Editing a nanobody against ribosomal RNA large subunit methyltransferase H

The target is ribosomal RNA large subunit methyltransferase H from Bacteroidota.

Target sequence: MKVVFLVTGKDAEQWITVGVEKYSGRIGKYVPFEYVVIPEVRQKKTINDAAVVKEKEGVALLNRIQDSDYLVLLDQRGNKHTSESFAEWFQGMMNRSLKRCVFVAGGAWGFSEKVYQRANFMLSLSDMTFNHQVIRIMFLEQLYRALTILRGEPYHHE

Starting nanobody binder, numbered sequentially along the chain: EVQLVESGGGVVQPGGSLRLSCAASGFSIEGFILYWYRQAAGIERELIASIMDGRPPYYVDSVKGRFTISRDNSENTMYLQMNSLRAEDTGLYYCAAKDLNSDDGYTYWGQGTLVTVSS

Computed backbone of the complex, before any changes:
């Protein structure tokens, strides 16, 4: 199973980029892995059309999704896990003979309705609200942690 | 068994109002994305409204300001209040429920309720 992490936007702070590269490299030692940045949609006319930006971002995202993909949205309304239960869930995904499991972190405006309609699962990393760029590192660190749990490696404690 | 049952359809004059209900059984609607779809004769089923907890409802442009989607988790029921009805609102109305907190992201469908807007 290939794991793909899709994110919307480009202007990540440098420390975010370094962190993403670090954990992506670690994850890539365990599973086939790809990190994809979808370019930010720019509104040139007027400032206040969040619905238009959200819809255009949704189209760009879905153009990267294959019909057979298992699509997981990072959304605070989604299913919550401990690190151990997330590892068990991820093992369950690997056991399903999926070609690609695609995780998506949305932009500042969230997901379009068509993205929710296509999605297979929602994952919540926390009940707390976090910056959308910080979420990228949080997800990758938790995915790495899950992989170390499944391999019995000394990263996760308790 | 999981079941969705629509009710409240009927015949109404242009400018009139109807309230559709979608009663769920065999599961709790809490945490689901809930939808209303409309199908006119010879046309593909179209999404007209959706609702998810913690998020503003979605409406297609043709029904904005006229239709209101709502949910009552304690009654395990979704509603569609339809005001200022027009002839083009005639069709079969389906409710649907999608669970993004289970492994498969399945969409469950009702059988539909007919709305006819005619003078």
């Amino acid at each position: 199973m290939k794991v793909v992490f899709l994110v919307t936007g480009k202007d990540a702070e440098q420390w975010i980029t370094v962190g993403v590269e670090k954990y992506s490299g670690r994850i890539g030692k365990y599973v086939p892995f790809e990190y994809v940045v979808i370019p930010e949609v720019r509104q040139k006319k007027t400032i206040n059309d969040a619905a238009v930006v959200k819809e255009k971002e949704g189209v760009a995202l879905l153009n990267r999704i294959q019909d057979s993909d298992y699509l997981v949205l990072l959304d605070q309304r989604g299913n919550k896990h401990t690190s151990e239960s997330f590892a068990e869930w991820f093992q369950g995904m690997m056991n399903r003979s999926l070609k690609r499991c695609v995780f998506v972190a949305g932009g500042a405006w969230g997901f379009s309705e068509k993205v929710y309609q296509r999605a297979n699962f929602m994952l919540s990393l926390s009940d707390m609200t976090f910056n959308h760029q910080v979420i990228r590192i949080m997800f990758l660190e938790q995915l790495y942690r899950a992989l170390t749990i499944l391999r019995g490696e000394p990263y996760h404690h308790e | 068994e999981v079941q969705l049952v629509e009710s409240g359809g009927g015949v109404v004059q242009p400018g009139g109002s109807l309230r559709l209900s979608c009663a769920a059984s065999g599961f709790s609607i809490e945490g689901f994305i809930l939808y209303w779809y409309r199908q006119a004769a010879g046309i593909e089923r179209e999404l007209i409204a959706s609702i998810m907890d913690g998020r503003p409802p979605y409406y297609v442009d043709s029904v904005k300001g006229r239709f209101t989607i709502s949910r009552d988790n304690s009654e395990n029921t979704m509603y569609l209040q339809m005001n200022s009805l027009r002839a083009e609102d005639t069709g079969l109305y389906y409710c649907a429920a999608k669970d993004l907190n289970s492994d498969d992201g399945y969409t469950y469908w009702g059988q539909g309720t007919l709305v006819t807007v005619s003078s």

Every structure and outcome here comes from comparing predicted complexes, and none is measured.

1. Problem: With the starting nanobody as the reference, what does N to H at position 101, in CDR3, do? Solution: Predicted binding is stronger, and this mutant becomes the reference. Like the asparagine, H101 rests against target N79 and hydrogen-bonds to it through its own backbone. It also touches target G78 and bonds to the backbone of target R77, so the ring seems to cover this loop better.

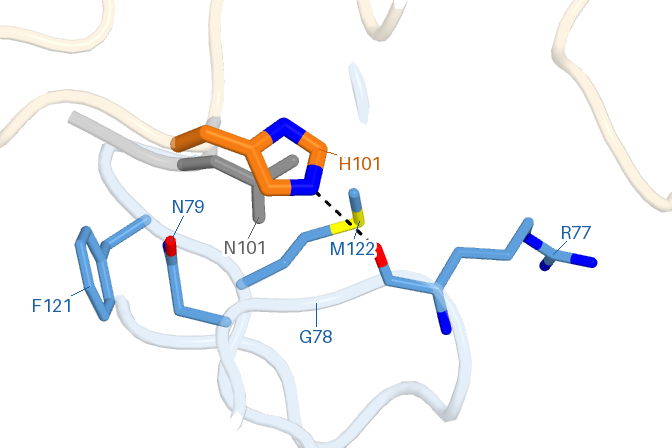
N to H at position 101, with the old side chain gray, the new one orange, and target residues including R77, G78 and N79 blue. The close-ups each come from a single predicted structure, whose polar contacts are dashed; the text counts only contacts that most of the models share.

2. Problem: What happens next door, with L to Y at position 100? Solution: Predicted affinity is far lower, and the reference stays. L100 nestles against target A119, N120, F121 and M122, and shares a backbone hydrogen bond with M122. The mutant cannot be placed reliably on the target, so crowding by the larger ring is only a guess.

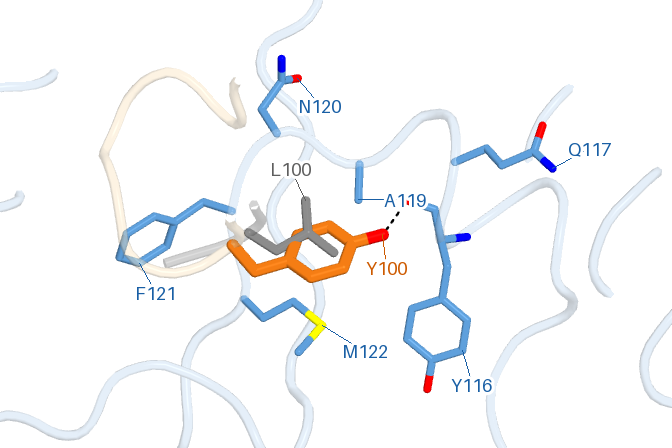
L to Y at position 100, beside target A119, N120, F121 and M122.

3. Problem: How does L to P at position 100 fare? Solution: The modelled interface deteriorates sharply, and leucine remains. Again no trustworthy arrangement of the complex emerges. Proline lacks an amide hydrogen and restricts the backbone, which may spoil the main-chain pairing with target M122.

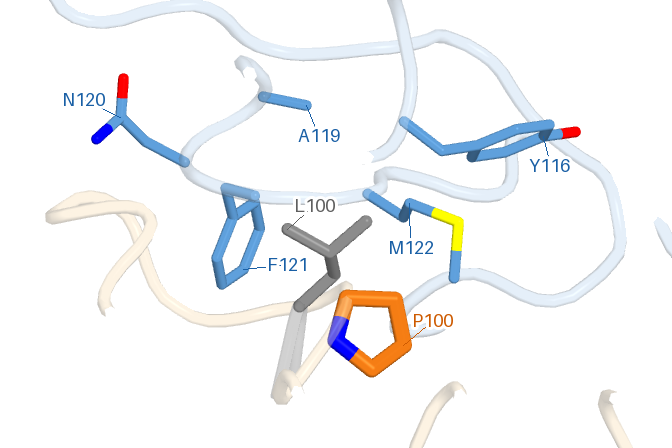
L to P at position 100, laid onto the reference's pose, near target A119, N120, F121 and M122.

4. Problem: What follows from H to S at position 101? Solution: The modelled interaction gets weaker, so histidine is kept. Serine preserves the bond from its backbone to target N79, but loses the packing against target G78 and N79 and the bond to target R77. It is probably too short to cover that loop.

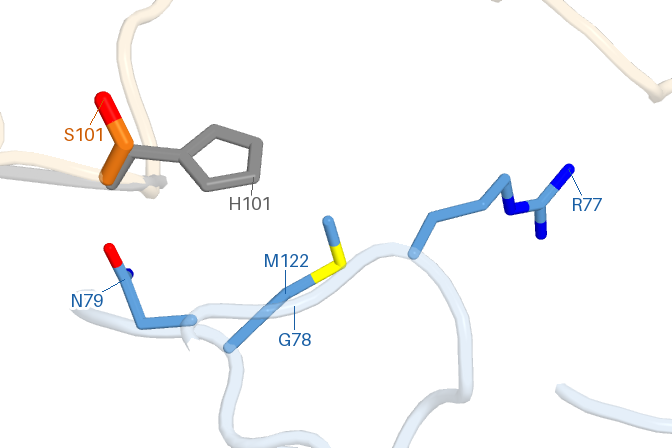
H to S at position 101, with target R77, G78 and N79.

5. Problem: Further along CDR3, what about D to P at position 103? Solution: The modelled interface improves, making this mutant the reference. The backbone still hydrogen-bonds to target Y70 and R96, while the aspartate's bond to target W89 and its contact with target M93 disappear. Those losses do not explain a gain; proline may hold the loop in a suitable shape.

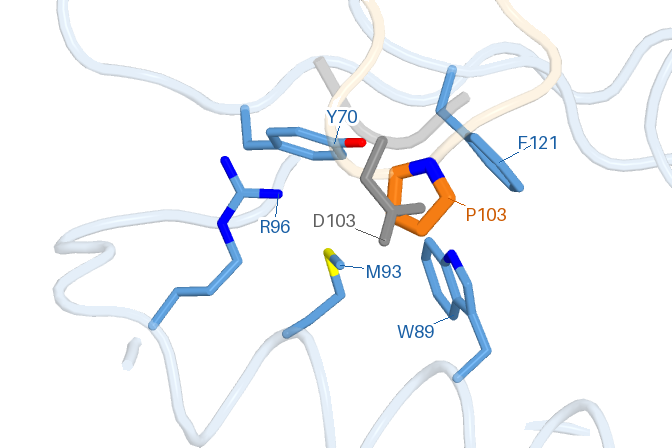
D to P at position 103, among target Y70, W89, M93 and R96.

6. Problem: With binder P103 in place, what does H to N at position 101 do? Solution: Predicted binding is much weaker, and the reference is unchanged. The restored asparagine hydrogen-bonds only to target N79, giving up the ring's packing and the bond to the backbone of target R77. Hydrogen bonds to N79 alone apparently cannot replace broader contact with the loop.

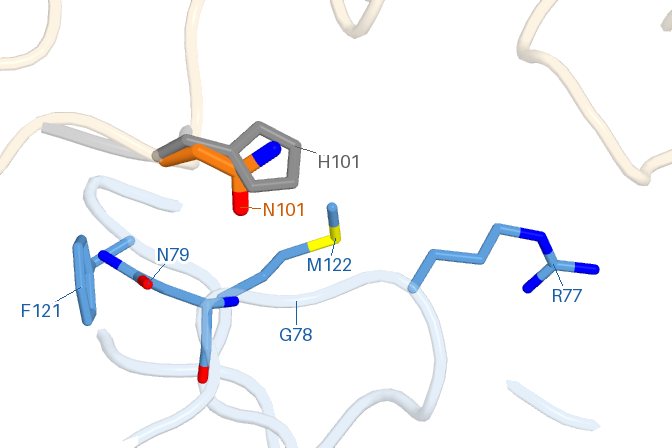
H to N at position 101, next to target R77, G78 and N79.

7. Problem: What comes of P to W at position 103? Solution: Predicted affinity is about the same, so proline stays. Tryptophan keeps the backbone bond to target Y70 and leans against target R96 instead of bonding to it. Nearby, binder G105 gains a main-chain bond with target N120, while binder D104 loses its salt bridge to R96. These changes may cancel out.

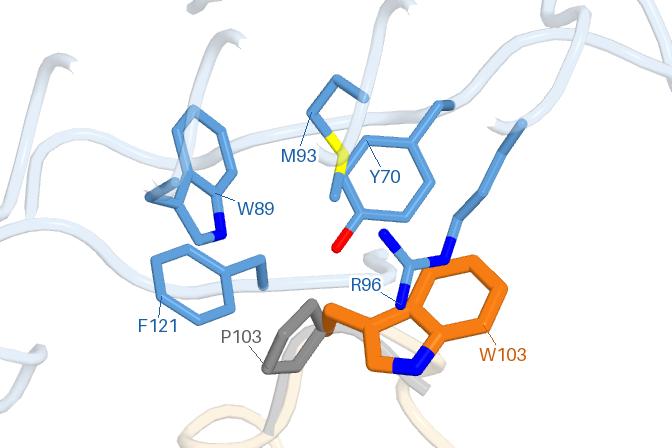
P to W at position 103, with target Y70, W89, M93 and R96.

8. Problem: And H to W at position 101? Solution: Predicted affinity is lower, and the edit is dropped. Tryptophan retains histidine's contacts with target R77, G78 and N79 and also reaches target M122, so the contacts do not account for the decline. Taken with serine and asparagine, it suggests that a medium-sized polar ring fits here best.

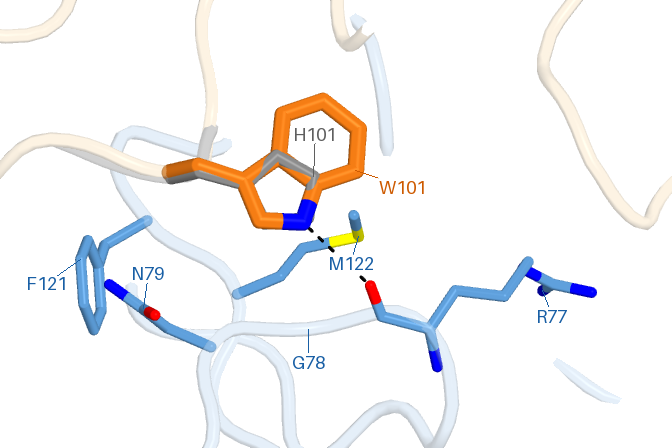
H to W at position 101, near target R77, G78, N79 and M122.

9. Problem: How does the interface respond to L to V at position 100? Solution: The modelled interaction gets weaker, leaving the reference as it is. Valine maintains the backbone bond with target M122 and still touches target F121 and M122, but no longer meets A119 or N120. Leucine seems to supply the necessary reach without tyrosine's bulk or proline's constraint.

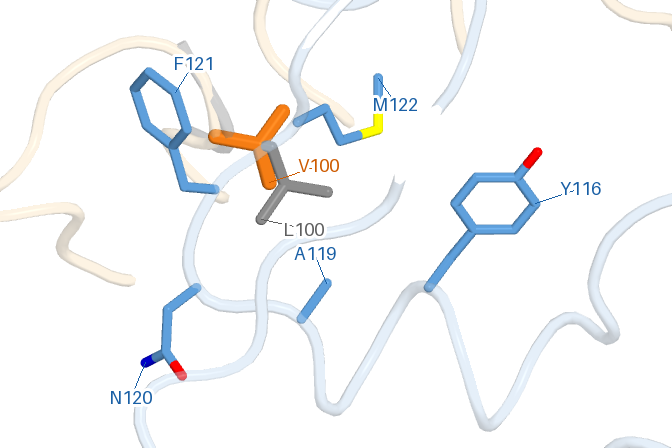
L to V at position 100, alongside target A119, N120, F121 and M122.

10. Problem: Near the start of CDR3, what does K to S at position 98 bring? Solution: Predicted binding is weaker, and this mutant is set aside. Lysine lies against target Q117 and hydrogen-bonds to the backbone of target Q117 and A119. Serine makes no lasting contact with the target, presumably because it cannot span the gap.

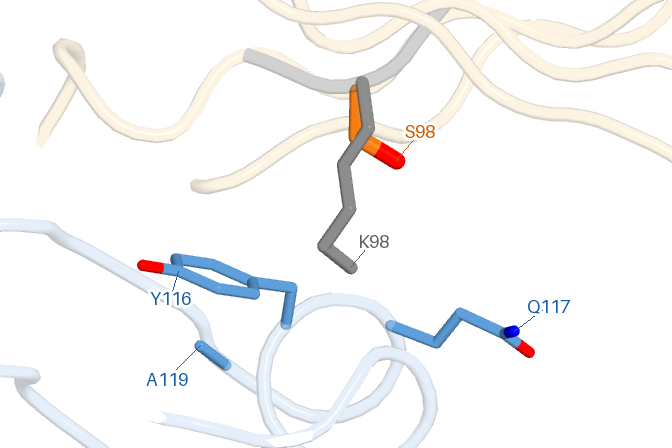
K to S at position 98, with target Y116, Q117 and A119.

11. Problem: Over in CDR2, what is the effect of Y to H at position 58? Solution: The modelled interface is essentially unchanged, and tyrosine is retained. Either ring sits against target E113, which suggests that this contact does not depend on tyrosine's hydroxyl or its greater size.

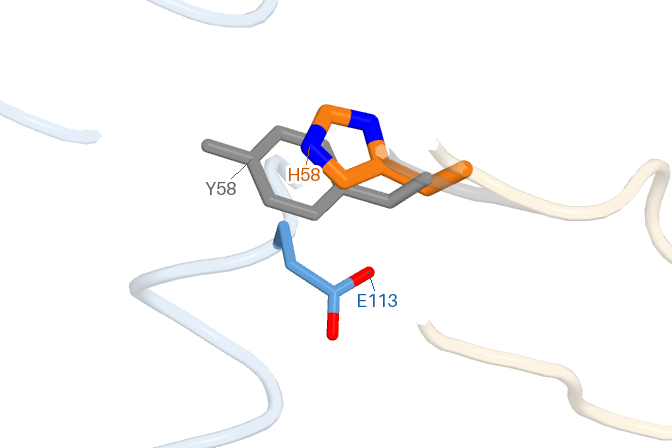
Y to H at position 58, beside target E113.

12. Problem: Back in CDR3, what happens with Y to R at position 106? Solution: Predicted affinity is higher, and this mutant takes over as the reference. Neither residue touches the target consistently, so direct contacts offer no explanation. Elsewhere, binder R55 is no longer close to the positive charges of target K54 and R77. Reduced repulsion might contribute, though the link is indirect.

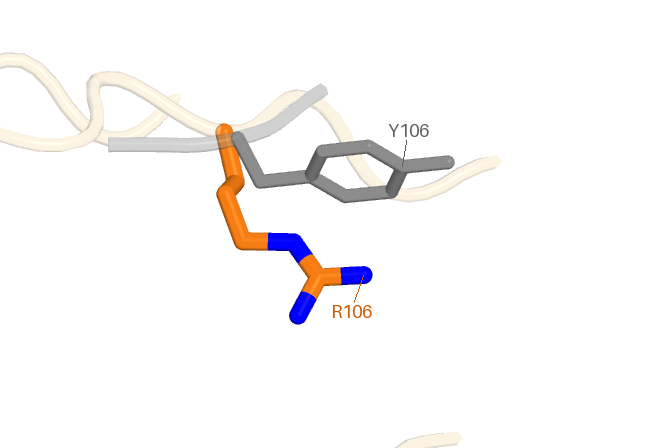
Y to R at position 106, with no target residue near enough to draw.

13. Problem: What does a charge reversal in CDR2, R to E at position 55, produce? Solution: The modelled interface deteriorates, so arginine stays. R55 forms a salt bridge with target E113 and lies against target R77 and Y116. Glutamate pairs with R77 instead and loses E113 and Y116, while the backbone bond from binder G54 to R77 also goes. The new salt bridge apparently cannot repay those losses.

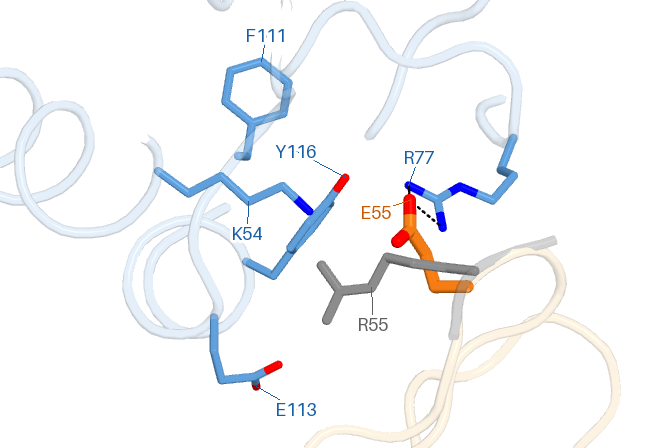
R to E at position 55, among target K54, R77, E113 and Y116.

14. Problem: How does K to Q at position 98 turn out? Solution: The modelled interaction gets stronger, and the edit joins the reference. Glutamine keeps lysine's contacts with target Q117 and A119 and adds a hydrogen bond to the backbone of target Y116. Its amide can both donate and accept hydrogen bonds, and it extends further than serine. Reach and hydrogen bonding thus seem to matter more here than charge.

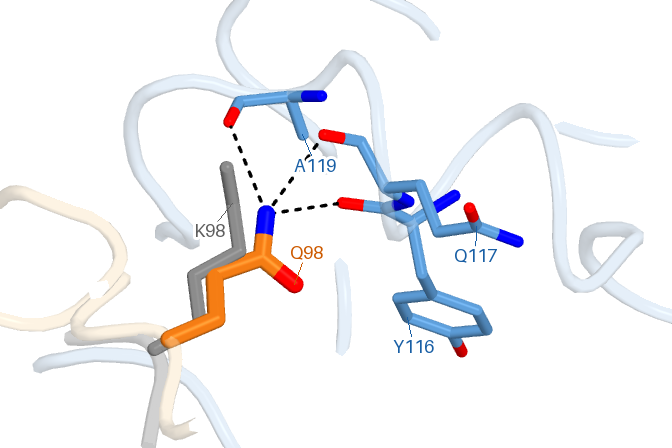
K to Q at position 98, near target Y116, Q117 and A119.

15. Problem: What results from M to Y at position 52, in CDR2? Solution: Predicted binding is weaker, and methionine is kept. M52 fits against target R77, Y116 and M122, whereas tyrosine misses Y116. Binder Q98 and H101 also lose their packing against target Q117 and N79, respectively, and binder R55 comes near the like charge of R77. The rigid ring may unsettle a fit that flexible methionine allows.

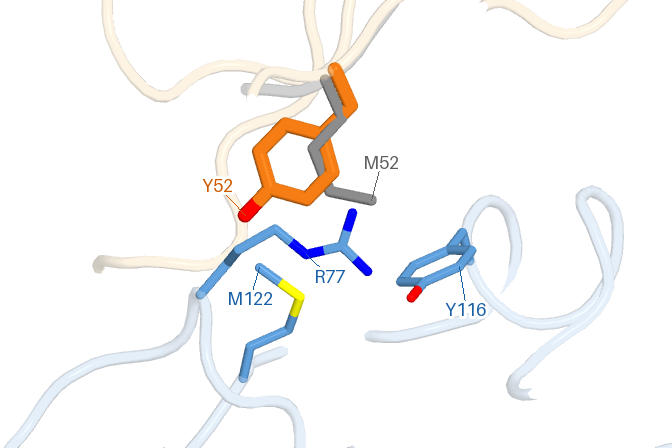
M to Y at position 52, with target R77, Y116 and M122.

The best design overall is mutant 14, which carries K to Q at position 98, N to H at position 101, D to P at position 103 and Y to R at position 106. Its predicted binding is far stronger than that of the starting nanobody, and its interface is modelled with confidence.

Final sequence: EVQLVESGGGVVQPGGSLRLSCAASGFSIEGFILYWYRQAAGIERELIASIMDGRPPYYVDSVKGRFTISRDNSENTMYLQMNSLRAEDTGLYYCAAQDLHSPDGRTYWGQGTLVTVSS

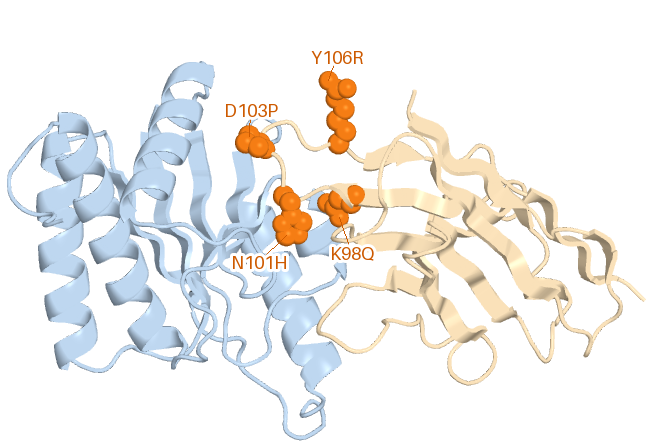
The whole final complex, with the target pale blue, the binder pale orange and the side chains that differ from the start as orange spheres.

What, then, does this target want from a binder? In CDR3, the predictions favor a long, neutral hydrogen-bonding side chain, glutamine, at 98 for the backbone of target Y116, Q117 and A119. They favor leucine at 100 against target A119 through M122, and histidine at 101 against target G78 and N79. At 103, proline and tryptophan do about equally well; in the final complex, proline also touches target M93 and F121, while binder D104 pairs with target R96. Arginine at 106 is favored without a direct contact to explain it.

In CDR2, the predictions prefer flexible methionine at 52 and positive arginine at 55, which pairs with target E113, and accept either tyrosine or histidine at 58. Binder I33, Y35, Y37, L47 and S50 also meet the target helix bearing E113, Y116 and Q117, but their preferences are untested. The choices to avoid for predicted binding are, above all, tyrosine or proline at 100 and asparagine at 101, followed by valine at 100, serine at 98 or 101, tryptophan at 101, tyrosine at 52 and glutamate at 55.